Client: The target is a bacterial MaoC-like domain-containing protein: MSIKISEYCIEDLYDGLSRRFEFVVTDQMMKNFSNISGDFNPLHINNEYAKLKGFDGVVVYGGLLISQISQIIGMHLPGDNSLWNGLSVNFIKPLMVGQKAIIEAIVVHVSKATSSFKLNIKILHNNVIILKGSAEVVIL

The starting antibody Fv, numbered sequentially along each chain: VH: QVQLQQPGAELVKPGASVKLSCKASGYTFTRSHMNWVKQRPGQGLEWIGNIFPKKGKAHYNEKFKNKATLTVDTSSSTAYMQLSSLTSDDSAVYYCANLKLPFGYWGQGTLVTVSA VL: DIVMTQAAPSVPVTPGESVSISCRSSKSLDDDNDFIRLYWFLQRPGQSPQLLIYRVSNRASGVPDRFSGSGSGTAFTLRISRVEAEDVGVYYCLQAYSDDLTFGAGTKLELK

A model of the two together, with the target as the first chain:
Amino acid sequence: MSIKISEYCIEDLYDGLSRRFEFVVTDQMMKNFSNISGDFNPLHINNEYAKLKGFDGVVVYGGLLISQISQIIGMHLPGDNSLWNGLSVNFIKPLMVGQKAIIEAIVVHVSKATSSFKLNIKILHNNVIILKGSAEVVIL
Amino acid sequence: QVQLQQPGAELVKPGASVKLSCKASGYTFTRSHMNWVKQRPGQGLEWIGNIFPKKGKAHYNEKFKNKATLTVDTSSSTAYMQLSSLTSDDSAVYYCANLKLPFGYWGQGTLVTVSA
Amino acid sequence: DIVMTQAAPSVPVTPGESVSISCRSSKSLDDDNDFIRLYWFLQRPGQSPQLLIYRVSNRASGVPDRFSGSGSGTAFTLRISRVEAEDVGVYYCLQAYSDDLTFGAGTKLELK
Repeated sequence: MSIKISEYCIEDLYDGLSRRFEFVVTDQMMKNFSNISGDFNPLHINNEYAKLKGFDGVVVYGGLLISQISQIIGMHLPGDNSLWNGLSVNFIKPLMVGQKAIIEAIVVHVSKATSSFKLNIKILHNNVIILKGSAEVVIL
Repeated sequence: QVQLQQPGAELVKPGASVKLSCKASGYTFTRSHMNWVKQRPGQGLEWIGNIFPKKGKAHYNEKFKNKATLTVDTSSSTAYMQLSSLTSDDSAVYYCANLKLPFGYWGQGTLVTVSA
Repeated sequence: DIVMTQAAPSVPVTPGESVSISCRSSKSLDDDNDFIRLYWFLQRPGQSPQLLIYRVSNRASGVPDRFSGSGSGTAFTLRISRVEAEDVGVYYCLQAYSDDLTFGAGTKLELK
């Protein structure tokens, strides 16, 4: 598998520059995240429990959604030479295991002298916002 | 260790030009903006402009666009600021600075004295 | 240009006291107050400026915890608890939100 890592310098960035990709959270990804996080809450692992609480099935971990933010920053915008410095997120709606999602990151402010910029981030399912956030990234 | 090395002093005559140097070491010179800052005796800090060495692209405070010219020599990791048509108002300490987060590195400053 | 205003040109202080230094910007440095590009520097007598605080409230490496920063919108504060003699100097705020960087005029901390 060829892994492409983007590369930018701070002068290449401009407001509105964006990257996106699609992903699906699988049962195996949920199991892996349970083990590395130690979070075995039944909302994330027991379908019947989640349905009794009013969901369509087990709910994807918020932290697993955040891991996709790590990917878009570290691989795509800006990719190489990135240092993820800060994050602010709100979880708007739950994402169910197996649902198709799109993550989008958009540059909204560039501070050239500090080599830093702000991203607005969204995760969507069927054009409905699942997660909304912002990140600060430094280009090393 | 990051160092920004500047000469200590320059004595120049009114109407002349001077070219100030700032030699960088301890980081990748081409990938950080170099800022220049003026400080008149007993007064505050005033941003002159900066330059991005990889592209040679300078951006200036409007007040200084006809006074200062920023350049770089990437082979020697050195930034330069030329000040033209010097007057007594140009007598000041001039700093170079790298403000890349989370750091803020400053040179020791060059005292420019404009005197007949 | 974004104007940075430090209303007090000097603040006298007795060692061991706490003080606050104010800085105001002419416009908001971020609409949602996330990752605000507001910095504080200290210039001790005869020295170059040194970074104290970045992004409003984060201490630079080696800066004692008696220094703290706060603020949002257009109003920012540097607080120094238990002032020591080595804290004497001029404190400057800087905005790096714009490509045209601007400093406040400075606030001199003086021992009584």

Consultant: All structures and effects on binding here are model predictions, not measurements.

Client: What do VH H33Y, VH F52L and VL R37K do?

Consultant: Together they are predicted to be neutral, so the starting design stays. The tyrosine keeps the hydrogen bond to target E11, and the lysine keeps the salt bridge to target E136. Leucine loses target C9 and I10, but the tyrosine reaches I10, perhaps compensating.

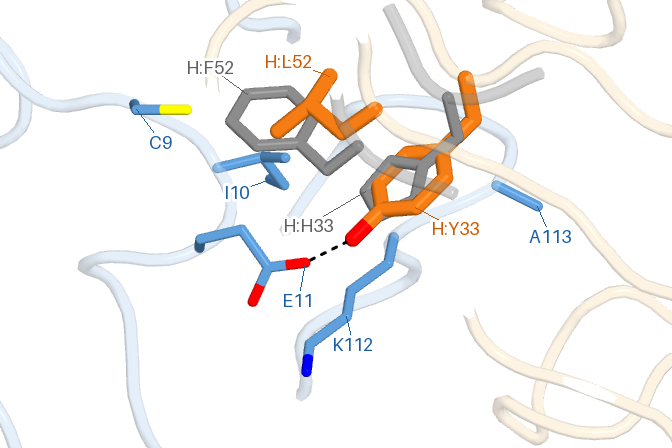
VH H33Y and F52L near target I10 and E11, with old side chains gray, new ones orange and target residues blue. Dashes in these pictures mark polar contacts in a single prediction; the discussion ignores those that don't recur across predictions.

Client: What about VH K100R with VL R37Y and N58E?

Consultant: Predicted affinity rises, making this the best design so far. In CDR-H3, arginine trades a backbone hydrogen bond for broader contact, adding target T114, V138 and L140. In CDR-L1, tyrosine gives up the E136 salt bridge but lies against target H109, S111 and K118. VL E58 makes no lasting contact. Wider surface coverage may explain the gain.

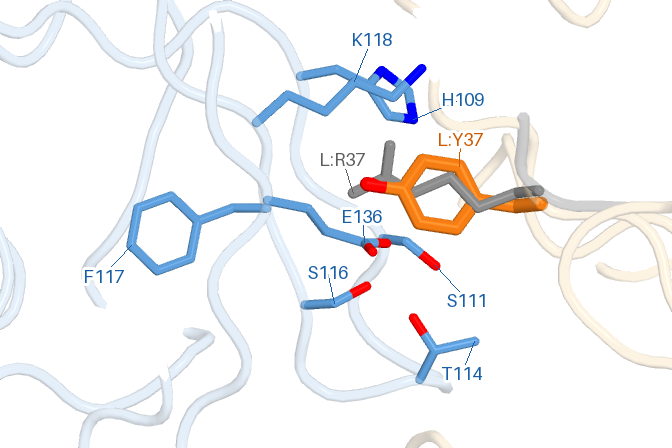
VL R37Y beside target H109, S111 and K118.

Client: Building on that, VH R100M with VL D34R and R55Y?

Consultant: Computed binding goes down. Methionine loses target V138 and L140, while the new VL arginine only grazes target E136. Tyrosine cannot replace the salt bridge from VL R55 to that glutamate, a plausible cost.

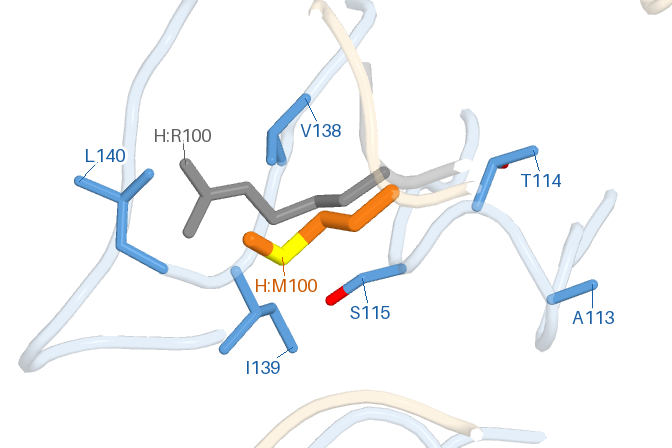
VH R100M near target T114, S115, V138 and L140.

Client: And VL Y37S, A96Y and L101V?

Consultant: These are predicted to be strongly deleterious. Serine hydrogen-bonds to target K118 but loses the ring's contacts, and the shorter valine hardly reaches target A113. The new CDR-L3 tyrosine adds contact with target T114, apparently too little to compensate.

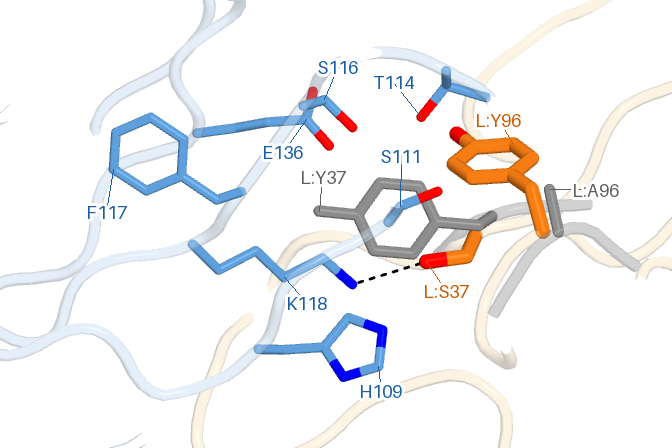
VL Y37S and A96Y near target S111, T114 and K118.

Client: How do VL N33I, Y37W and R55G fare?

Consultant: The mutant underperforms in silico. Isoleucine meets target K118, and tryptophan hydrogen-bonds to target T114 and S116. However, glycine removes the E136 salt bridge, and VL F35 loses part of its footing, which may outweigh those gains.

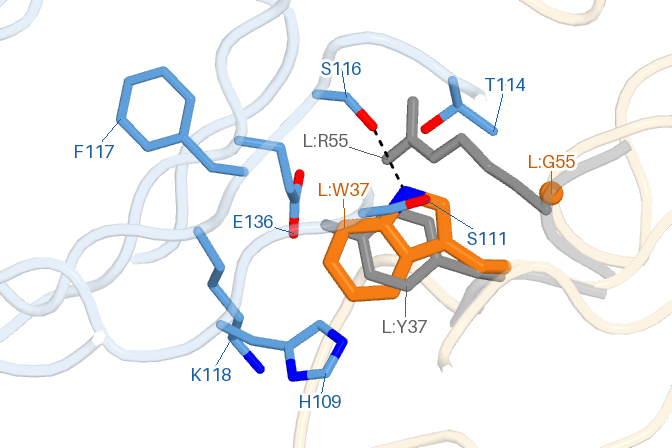
VL Y37W and R55G near target T114, S116 and E136.

Client: Suppose we take VH N35V and K57D?

Consultant: The pair is predicted to be harmful. VH position 35 only brushes target A113 either way. In CDR-H2, aspartate removes a like-charge approach to target K112 but turns the salt bridge with target E11 into likely repulsion. VH H33 also loses contacts there.

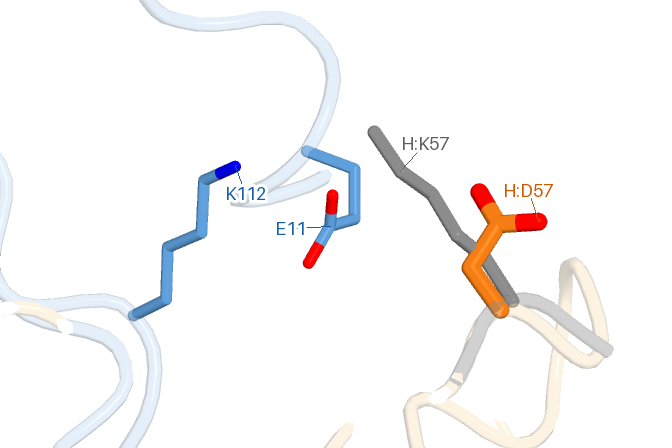
VH K57D beside target E11 and K112.

Client: What happens with VH R100W, VH L101A and VL Y37P?

Consultant: Predicted affinity falls sharply, and the complex cannot be placed reliably, so the new contacts are unknown. All the replaced residues touched the target, with VH L101 bonded backbone to backbone with target T114.

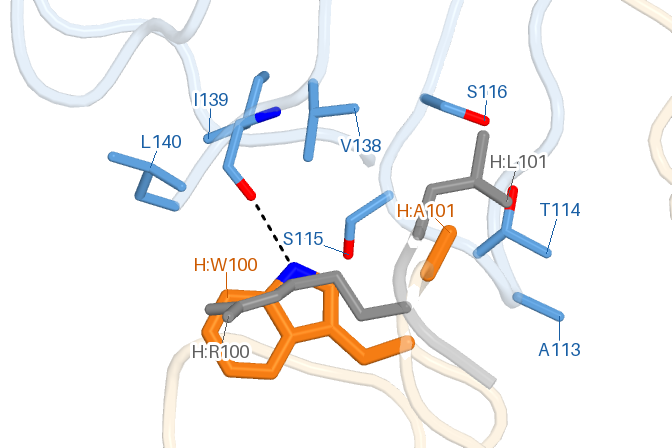
VH R100W and L101A with target T114, S115 and V138.

Client: How about VH S32H with VL D32G and D34G?

Consultant: This mutant outperforms in silico and becomes the best design so far. In CDR-H1, serine had no stable contact, whereas histidine hydrogen-bonds to target S115 and rests against L140. The removed aspartates had little or no contact. Glycines may let CDR-L1 rearrange, since VL D31 now forms a salt bridge with target K118. Either chain could supply the gain.

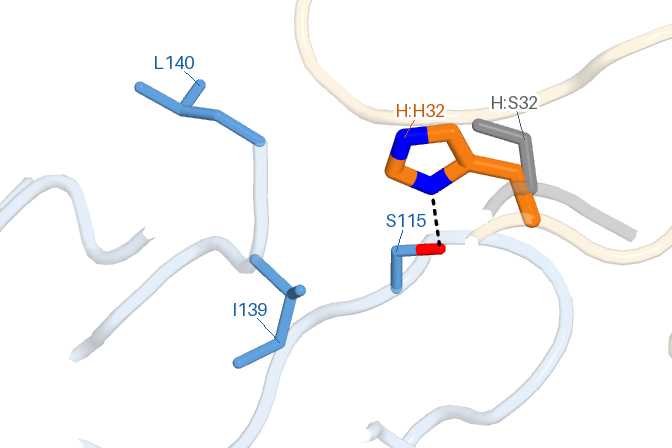
VH S32H beside target S115, I139 and L140.

Client: From there, VH P102Q and VL Y37I?

Consultant: Computed binding goes up, so both are carried forward. Glutamine just grazes target N85. Isoleucine touches target T114, giving up the tyrosine's packing and the hydrogen bonds it had by now made to target S116 and E136. Meanwhile VL F35 reaches target H109, and VH L101 reaches S116. Neighbours may settle better, though the contacts don't clearly explain the gain.

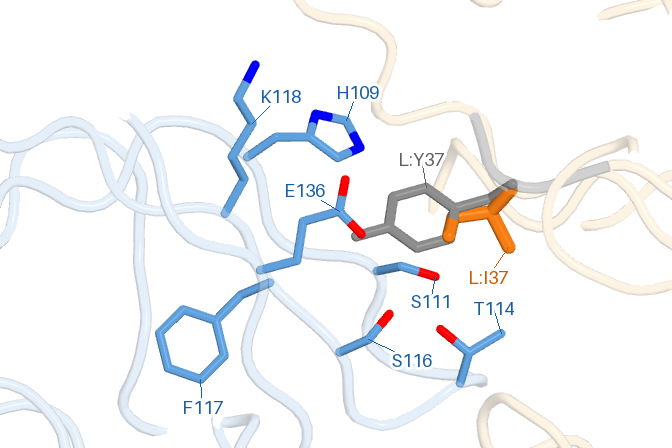
VL Y37I among target H109, T114, S116 and E136.

Client: What of VH R31V with VL A96T and D99F?

Consultant: They are predicted to be very harmful. Valine loses the arginine's contact with target N81 and its hydrogen bond to the L140 backbone. Threonine gains target T114 as VL I37 loses it, suggesting crowding. Phenylalanine leans against target K112 but removes a negative charge near that lysine.

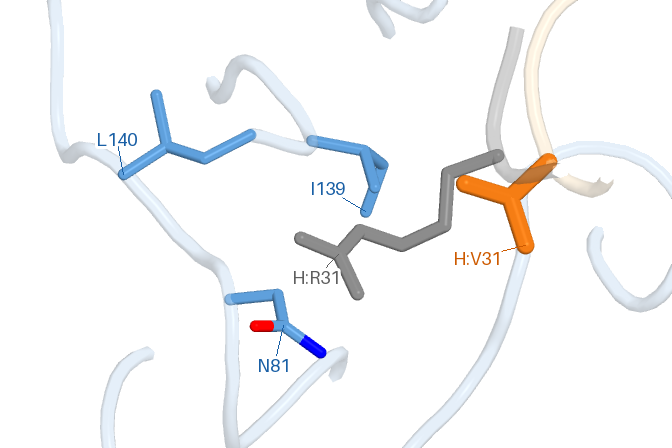
VH R31V near target N81 and L140.

Client: And VH F52R, VH L101H and VL Y97S?

Consultant: Computed binding goes down steeply. Arginine loses the ring's contacts with target C9 and I10, and the salt bridges from VH K55 and K57 to target D12 and E11 vanish, perhaps through crowded positive charges. Histidine adds a hydrogen bond to target N85, while serine keeps only the backbone bond to target H109.

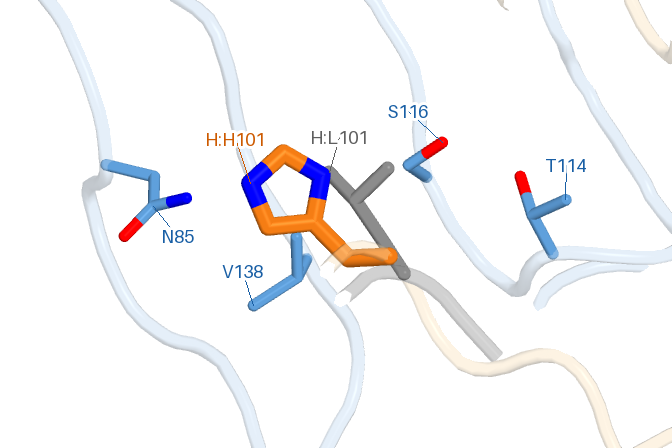
VH L101H near target N85, T114 and V138.

Client: What comes of VH R100P with VL N33K and I37Y?

Consultant: The combination is predicted to be deleterious. Proline, like the arginine by this stage, makes only glancing contact, but may constrain CDR-H3. Lysine contacts target V108 instead of K118. Tyrosine regains its hydrogen bonds, yet VL F35 loses target H109, S116 and F117, so the rings may compete.

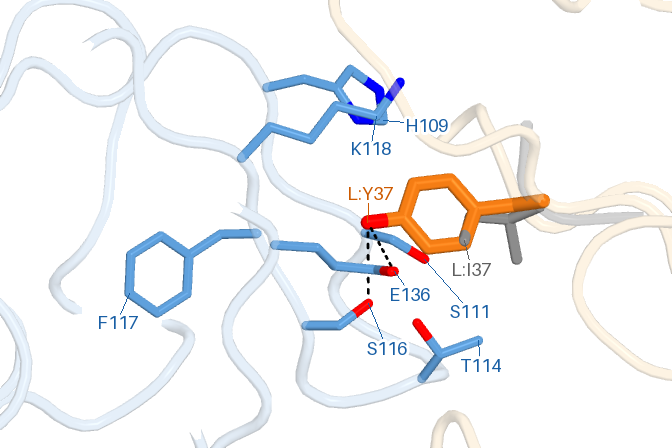
VL I37Y among target H109, S116, K118 and E136.

Client: What about VH R31I and VL Y39N?

Consultant: Predicted affinity falls. Isoleucine meets target C9 in place of N81 and L140, although VH H32 picks up the bond to the L140 backbone. Asparagine fails to reach target T114, and VL I37 loses it too, which may matter more.

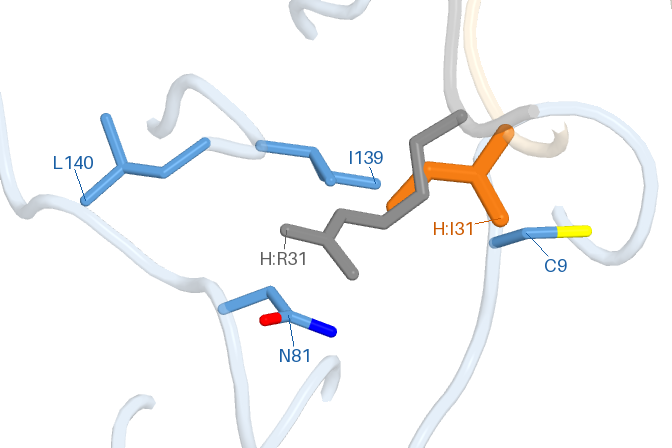
VH R31I near target C9, N81 and L140.

Client: How do VH R31Y, VH H32I and VL Y97H compare?

Consultant: They underperform the best design so far in silico. Tyrosine keeps target N81 and hydrogen-bonds to target E7 instead of L140. Isoleucine cannot make the hydrogen bond to target S115, and VL D31 loses its salt bridge. The CDR-L3 histidine preserves the contacts with target H109, so it seems a less likely cause.

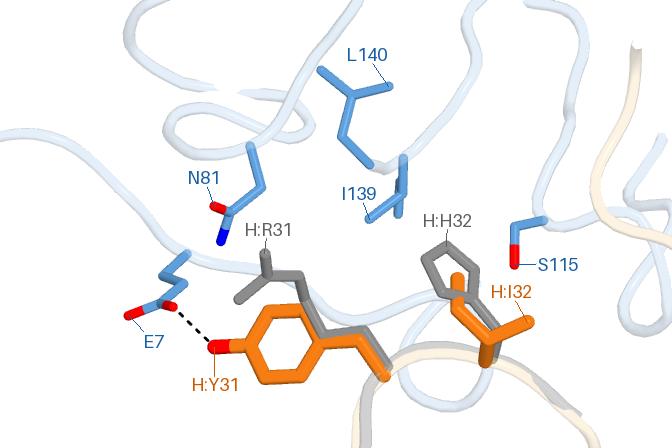
VH R31Y and H32I near target E7, N81, S115 and L140.

Client: And VH H33Y with VL F35I?

Consultant: This mutant is predicted to be harmful. Tyrosine keeps the hydrogen bond to target E11 but not to the K112 backbone. Isoleucine covers less than phenylalanine, losing target H109 and S116, and the VL D31 salt bridge disappears. VH H33Y appeared earlier in a neutral mutant, which tentatively points to VL F35I.

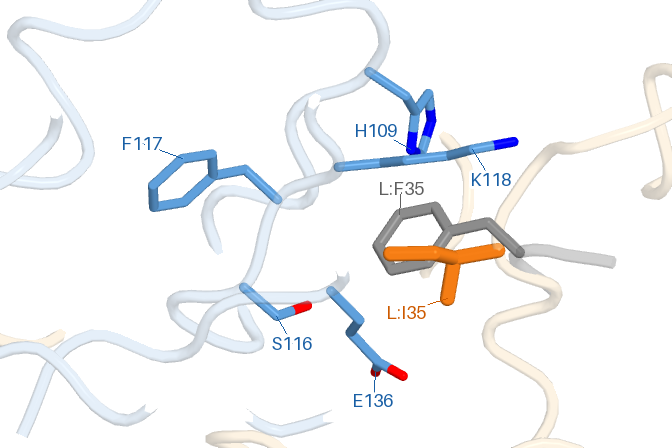
VL F35I beside target H109, S116, F117, K118 and E136.

Client: Which design is best overall?

Consultant: The one carrying VH S32H, K100R and P102Q with VL D32G, D34G, R37I and N58E. Its predicted binding is far better than the start's, and its interface is modelled confidently: VH: QVQLQQPGAELVKPGASVKLSCKASGYTFTRHHMNWVKQRPGQGLEWIGNIFPKKGKAHYNEKFKNKATLTVDTSSSTAYMQLSSLTSDDSAVYYCANLRLQFGYWGQGTLVTVSA VL: DIVMTQAAPSVPVTPGESVSISCRSSKSLDDGNGFIILYWFLQRPGQSPQLLIYRVSERASGVPDRFSGSGSGTAFTLRISRVEAEDVGVYYCLQAYSDDLTFGAGTKLELK

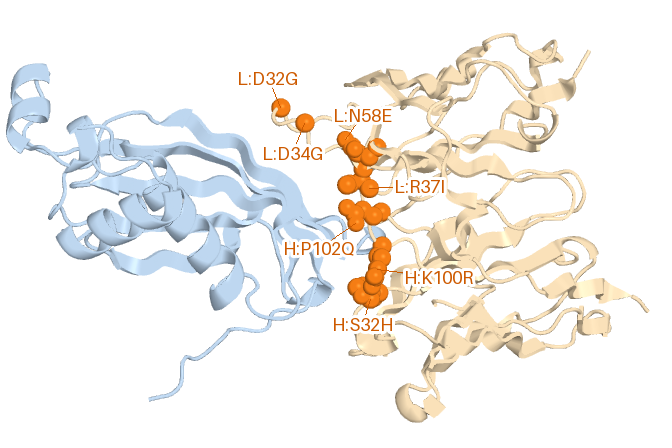
The final complex, with target pale blue, binder pale orange and side chains that differ from the start as orange spheres.

Client: What does this target want from a binder?

Consultant: Changes came in groups, so individual preferences are inferred. The predictions favor complementary charges: VH K55 and K57 for target D12 and E11, VL R55 for target E136, and VL D31 for target K118. They favor hydrogen-bonding side chains at VH R31, H32 and H33, facing target L140, S115 and E11.

They also favor rings at VH F52 against target C9 to E11, VL F35 across the strands bearing target H109 and K118, and VL Y97 against target H109. Around target A113 and T114, keep VH L101 with its backbone bond, plus VL I37, Y39 and L101.

Avoid an acid facing target E11, losing the partner of target E136, shrinking the contacting rings, or enlarging VL A96. Extra contacts at one position can come with losses at its neighbours.